# Nanobody replacements at a helix and strand of a monooxygenase

A glutamine stood at the centre of this site, projecting from a target helix into a spot where all three nanobody CDRs met. The target was an antibiotic biosynthesis monooxygenase from a Chloroflexota bacterium. Every structure and binding outcome below was computed, and none was measured.

Target: MYAQVSSITLQPGKVDEWLAITRDAILPAAQERPGFVSALILVDREKHTGIGISIWETEADVDAVASSGFYQEQVAKVAGCLVGTAERQVLEVAIQVRR

Starting nanobody: QVQLQESGGGLVQAGGSLRLSCAASERTSSIISMGWFRQGPGKEREFAAAIFLSSGYAYYADSVKGRFTISRDNDKNTVYLQMNSLKPDDTAVYYCAAMSPYNSKFGPGTEAWGYWGQGTQVTVSS

Structure prediction before any mutation:
């Protein structure tokens, strides 16, 4: 499995708007893509930073998220909430533990 | 190599309209979005509008929303910025920019855009 990690800085006062767009528009669209497994949306409300982690079945699935323009289009949906750019990384899920 | 060429800038009175064009030298899978930034006198370059070439999804800075419309003609590798209801504060050099899917940074910030035109001057007189 592979993780896409998206890191952002948010304008002051835009955290809840970012979370609402993510919940209502971005995550529903992501769940429709081939190979989507799960996601975590992390926030630091004091620093106004956010991290979106999405888990994908294969490297090809997560690579297509960016190469298709899908990831960038989701970033565009929250562009009004951001300071600067979103930073994207792809990492292999080496160890996962669930209860 | 992608080269971007802007045209359509000029002098216009407040309340007027202009249409900018940006032609890309080639159609490649290395370009997923094209857009416009602007830099006013003594100001930093700021995002104005962009469009995703495949889907046609367009987005705008708050300062131009409702007045500017971005569109694309994929057969000509060209995007257009229709600027209506122009204000003196819209006076700037307008830069065409293009986004690659292979960058690690994305969004309305300048770091997300890997290809840039030379700019075209838009001057709005009162």
């Amino acid at each position: 499995m592979y993780a896409q990690v998206s890191s952002i800085t948010l304008q002051p006062g835009k955290v809840d708007e970012w979370l609402a767009i993510t919940r209502d528009a971005i995550l529903p669209a992501a769940q429709e893509r081939p190979g989507f497994v799960s996601a975590l949306i992390l926030v630091d409300r004091e620093k106004h930073t956010g991290i979106g982690i999405s888990i994908w079945e294969t490297e090809a699935d997560v690579d297509a998220v960016a190469s298709s323009g899908f990831y960038q289009e989701q970033v565009a949906k929250v562009a009004g909430c951001l300071v600067g750019t979103a930073e994207r990384q792809v990492l292999e899920v080496a160890i996962q533990v669930r209860r | 190599q992608v080269q971007l060429q802007e045209s359509g800038g000029g002098l216009v009175q407040a309340g007027g309209s202009l249409r900018l064009s940006c032609a890309a030298s080639e159609r490649t899978s290395s370009i997923i979005s094209m857009g416009w930034f602007r830099q006013g006198p003594g100001k930093e370059r700021e995002f104005a509008a962009a469009i995703f070439l495949s889907s046609g999804y367009a987005y705008y800075a708050d300062s131009v929303k409702g007045r500017f419309t971005i569109s694309r003609d994929n057969d000509k590798n060209t995007v257009y910025l229709q600027m209506n209801s122009l204000k003196p504060d819209d006076t700037a050099v307008y830069y065409c920019a293009a986004m690659s899917p292979y960058n690690s940074k994305f969004g309305p910030g300048t770091e997300a855009w890997g290809y840039w035109g030379q700019g075209t001057q838009v001057t709005v007189s009162s």

Numbering runs sequentially along each chain, without an antibody scheme. The glutamine was target Q72. CDR1 and CDR2 lay against its helix, while CDR3 also paired its backbone with the target strand from A86 to R88. The starting nanobody served as the first lead.

## I32S + F52D

Binder I32 in CDR1 rested on target G69 and Q72, and F52 in CDR2 covered target Q72, E73 and A76. Consider I32S + F52D, which was predicted to weaken binding greatly. No reliable pose emerged. Both replacements removed nonpolar surface, and the aspartate may have been repelled by target E73.

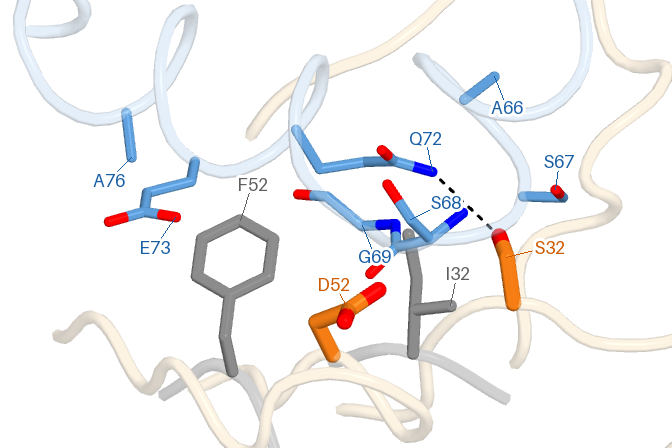
F52D and I32S near target G69, Q72, E73 and A76, with old side chains gray, new ones orange and target residues blue. Here and below, any dashes link polar atoms that lie close in one sampled model; the discussion ignores those that don't recur across predictions.

## Y57H + A112I

Binder Y57 in CDR2 lay on target E73 and A76, while A112 in CDR3 grazed target T85. The mutant with Y57H + A112I was a far weaker predicted hit than the current lead. H57 hydrogen-bonded to target E73 and reached K77, and I112 remained peripheral. Binder Y59 lost target A79 and binder F106 lost target R88, which new contacts elsewhere apparently did not offset.

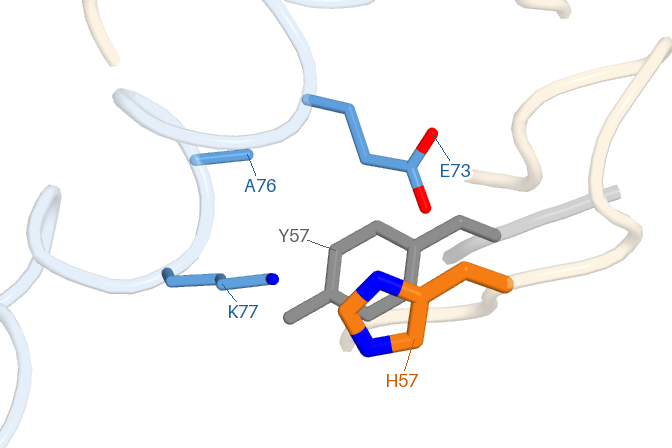
Y57H beside target E73, A76 and K77.

## Y57F + K105L

Binder Y57 lay on the helix, and K105 in CDR3 leaned on target T85 and E87. When Y57F + K105L was modelled, it came out behind the current lead. F57 kept its helix contacts and added target K77, but L105 held only target E87, and binder S104 lost its hydrogen bond to that glutamate. Losing the tyrosine hydroxyl or the lysine charge could have contributed.

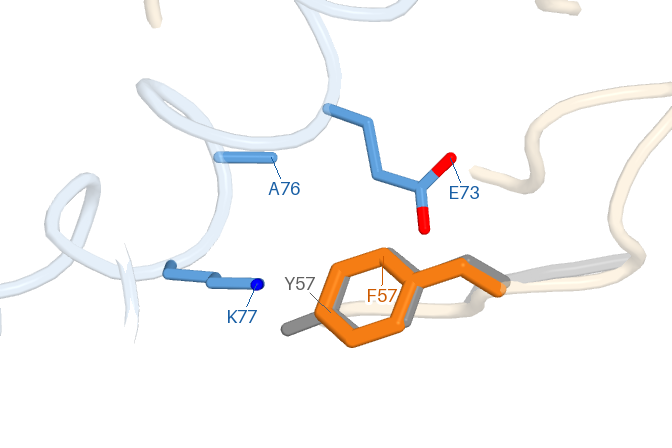
Y57F beside target E73, A76 and K77.

## P108V + G109R

In CDR3, binder P108 touched target A79, and G109 skimmed target G84 and T85. With P108V + G109R included, the binder was expected to outbind the current lead, and this mutant took its place. V108 kept target A79 and R109 settled onto G84 and T85, although binder Y57 lost target A76 and Y59 lost target A79. Added packing or release of the proline's backbone constraint may have helped.

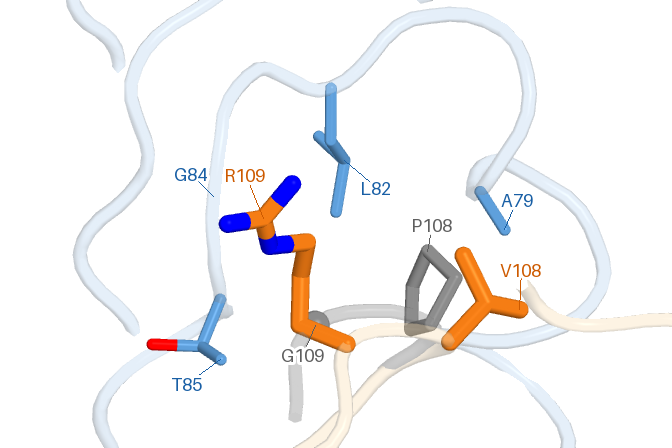
G109R and P108V near target A79, L82, G84 and T85.

## Y57M + Y59R

In CDR2, binder Y57 now touched target E73, and Y59 covered target A76. Consider Y57M + Y59R, which lowered predicted binding sharply. M57 still met target E73, but R59 scarcely reached A76. Flexible chains probably covered the helix less well than the two rings.

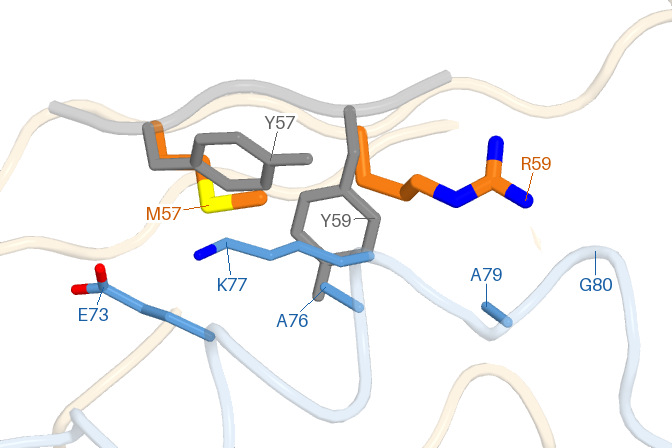
Y57M and Y59R near target E73, A76, K77 and A79.

## M99F + F106Y + R109H

In CDR3, binder M99 touched target Q72, and R109 lay on target G84 and T85. Binder F106 sat against target Y71, Q72 and R88, its backbone bonded to A86. The mutant with M99F + F106Y + R109H was a much weaker predicted hit than the current lead.

The new residues kept those contacts, Y106 added target V75, and new hydrogen bonds reached target Q72. However, binder I32 left Q72, F52 left target A76, and S55 lost its bond to target E73. Extra bulk near the glutamine may have displaced CDR1 and CDR2.

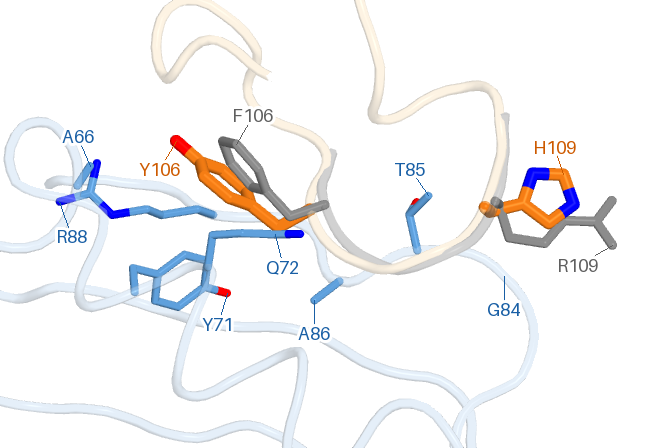
F106Y and R109H near target Y71, Q72, G84, T85, A86 and R88.

## Y57F + F106P

Binder Y57 touched target E73, while F106 bridged helix and strand. When Y57F + F106P was modelled, it fell far behind the current lead. The pose changed, with F57 on target A25 and K77 and P106 brushing target R23 and D24. Proline lacks an amide hydrogen, so it plausibly disrupted the strand pairing.

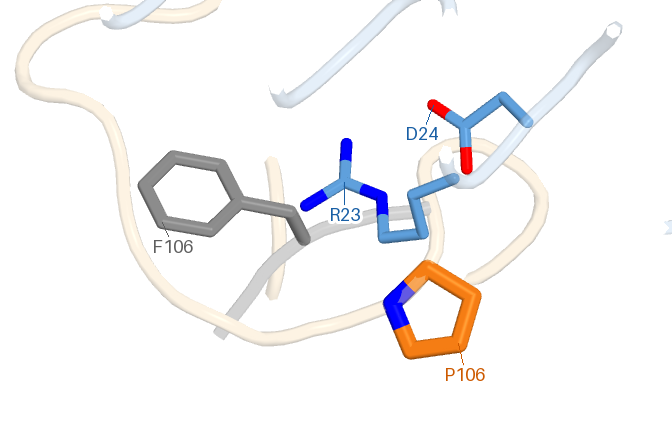
F106P near target R23 and D24, with the old binder laid onto the new pose.

## F52H + Y59M + S104Q

Binder F52 and Y59 covered the helix, and S104 in CDR3 paired its backbone with target R88. With F52H + Y59M + S104Q included, the binder was expected to underperform the current lead badly. It found no dependable pose. Disturbing the helix and strand contacts together may have left too little anchorage.

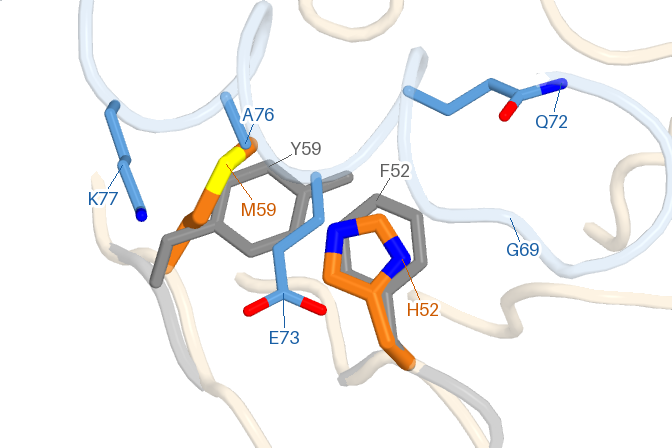
F52H and Y59M near target Q72, E73 and A76, with the mutant laid onto the earlier pose.

## P101Y + F106Y

Binder P101 in CDR3 rested on target S67, and F106 lay against target Y71, Q72 and R88. Consider P101Y + F106Y, which greatly reduced predicted binding. The complex could not be placed with confidence. Both side chains grew, so crowding was possible, as was a loss of loop shape without the proline.

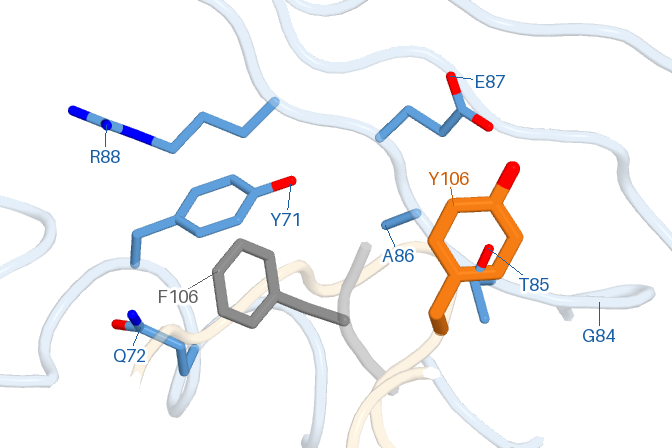
F106Y near target Y71, Q72, A86 and R88, with the mutant laid onto the earlier pose.

## S104T + F106T + R109G

Binder S104 and F106 paired with the target strand, and R109 covered target G84 and T85. The mutant with S104T + F106T + R109G was a stronger predicted hit than the current lead, and succeeded it.

Both backbone pairings survived. T104 added a hydrogen bond to target E87, T106 fitted against target Y71, Q72 and V75, and G109 gave up most of the arginine's contact. Binder Y57 gained target A76 and K77, and the P101 backbone bonded to target Q72. Threonine favors extended backbones, and its small size may have let the binder sit closer.

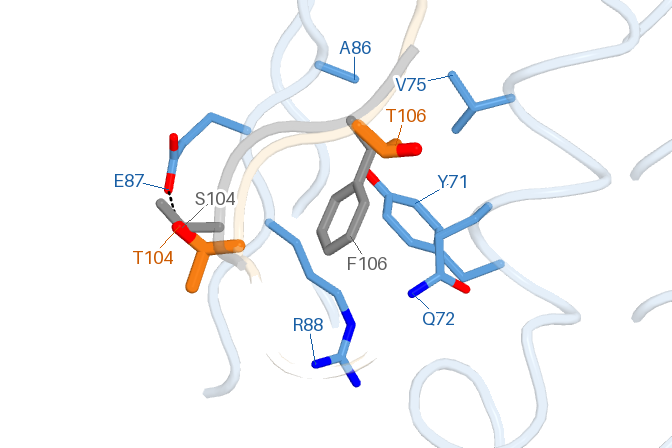
F106T and S104T near target Y71, Q72, V75, A86, E87 and R88.

## T104S + K105L

Binder T104 hydrogen-bonded to target E87, and K105 formed a salt bridge with it. When T104S + K105L was modelled, it came out level with the current lead, which was retained. Both polar links vanished, but L105 lay against E87 and S104 still paired with target R88. The backbone probably mattered more here than the side chains.

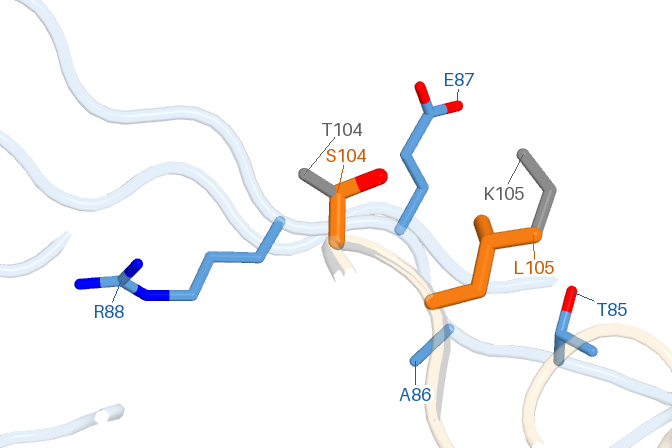
T104S and K105L along target T85, A86, E87 and R88.

## F52I + Y57K

Binder F52 and Y57 together spanned target Q72, E73, A76 and K77. With F52I + Y57K included, the binder was expected to fall far short of the current lead. It adopted another pose, where I52 touched only target E73 and K57 had no lasting contact. The flat rings had probably helped seat CDR2 on the helix.

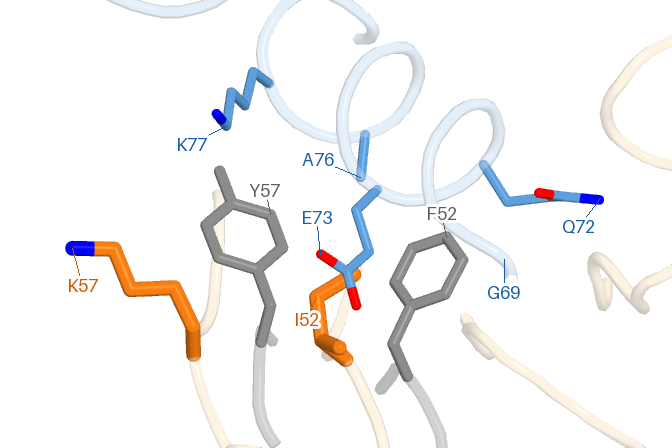
F52I and Y57K near target Q72, E73, A76 and K77.

## I32V + G114D

Binder I32 touched target G69 and Q72, while G114 in CDR3 had no persistent partner. Consider I32V + G114D, which improved predicted binding and became the current lead. V32 kept the same neighbors, D114 stayed off the interface, and binder P101 lost its backbone bond to target Q72. These contacts did not explain the gain.

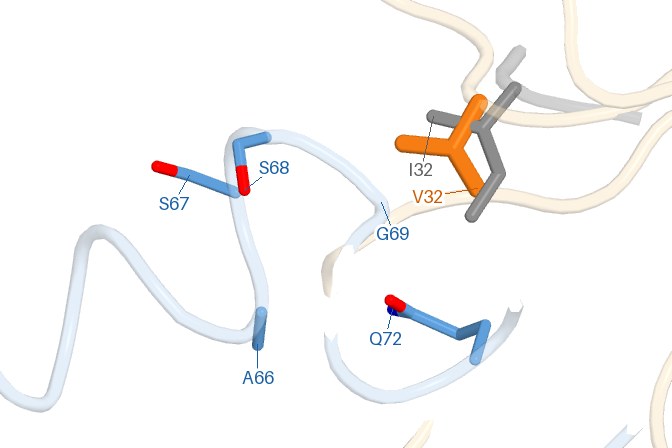
I32V beside target S68, G69 and Q72.

## F52H + T104H + T106V

Binder F52 covered target Q72, E73 and A76, T104 bonded to target E87, and T106 met target Y71, Q72 and V75. The mutant with F52H + T104H + T106V was a weaker predicted hit than the current lead. V106 preserved the threonine's contacts, while H52 bonded to the target G69 backbone but left A76. H104 lost the E87 bond, and the binder K105 salt bridge broke. Since the E87 links had proved dispensable, poorer helix coverage was one plausible cause.

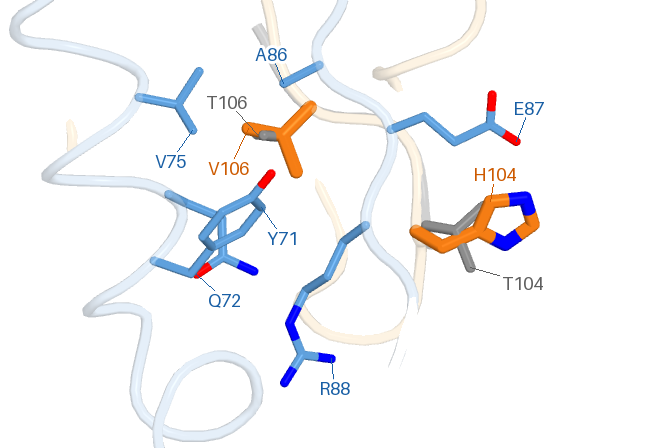
T106V and T104H near target Y71, Q72, V75, E87 and R88.

## Y59L + K105E

Binder Y59 covered target A76, and K105 touched target T85 while pairing with E87. When Y59L + K105E was modelled, it finished about even with the current lead, which stayed. L59 still covered target A76, and E105 hydrogen-bonded to target T85. Tolerance of this charge reversal again suggested that the salt bridge contributed little.

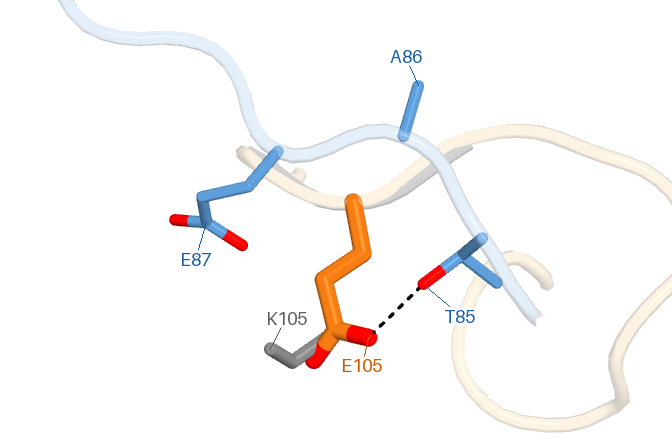
K105E beside target T85, A86 and E87.

## V32I + T106F

Binder V32 touched target G69 and Q72, and T106 sat against target Y71, Q72 and V75. With V32I + T106F included, the binder was expected to trail the current lead by a wide margin. I32 kept the same contacts, but F106 met target A76 in place of Y71, and binder K105 lost its salt bridge. The ring may have fitted this remodelled loop poorly, though its effect was not isolated.

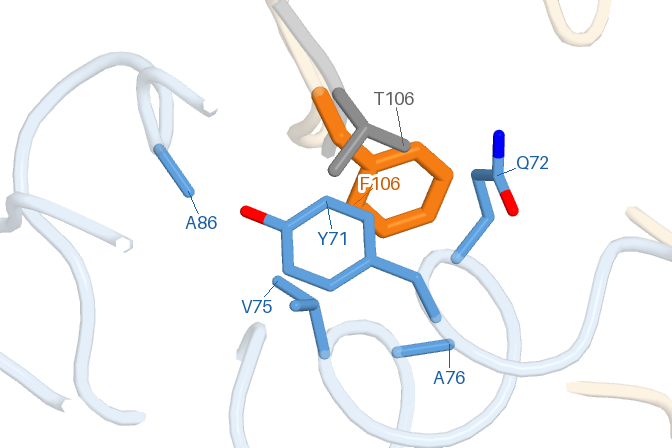
T106F near target Y71, Q72, V75, A76 and A86.

## What the predictions favored

The best design carried I32V + S104T + F106T + P108V + G114D. It had a confidently modelled interface and was predicted to bind far better than the start.

Final nanobody: QVQLQESGGGLVQAGGSLRLSCAASERTSSIVSMGWFRQGPGKEREFAAAIFLSSGYAYYADSVKGRFTISRDNDKNTVYLQMNSLKPDDTAVYYCAAMSPYNTKTGVGTEAWDYWGQGTQVTVSS

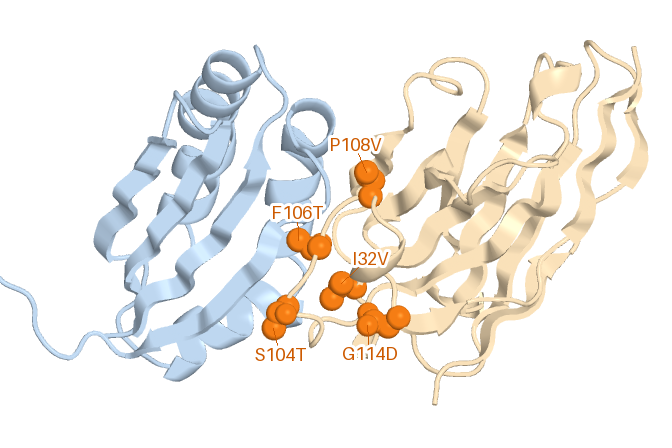
The final complex, with the target pale blue, the binder pale orange and side chains differing from the start as orange spheres.

On the target helix, the predictions favored nonpolar and aromatic cover: binder V32 over G69 and Q72, M99 against Q72, F52 across Q72, E73 and A76, and Y57 over E73 and K77. Binder S55 supplied a hydrogen bond to target E73, and either tyrosine or leucine at binder 59 covered target A76.

On the target strand, they favored backbone pairing from binder 104 to R88 and from 106 to A86, with a compact threonine at 106 against target Y71, Q72 and V75. Binder 105 tolerated lysine, leucine or glutamate.

The predictions argued against replacing binder F52 or Y57, placing proline in the paired segment, or adding bulk around target Q72. Because replacements always came in groups, these preferences remain inferences.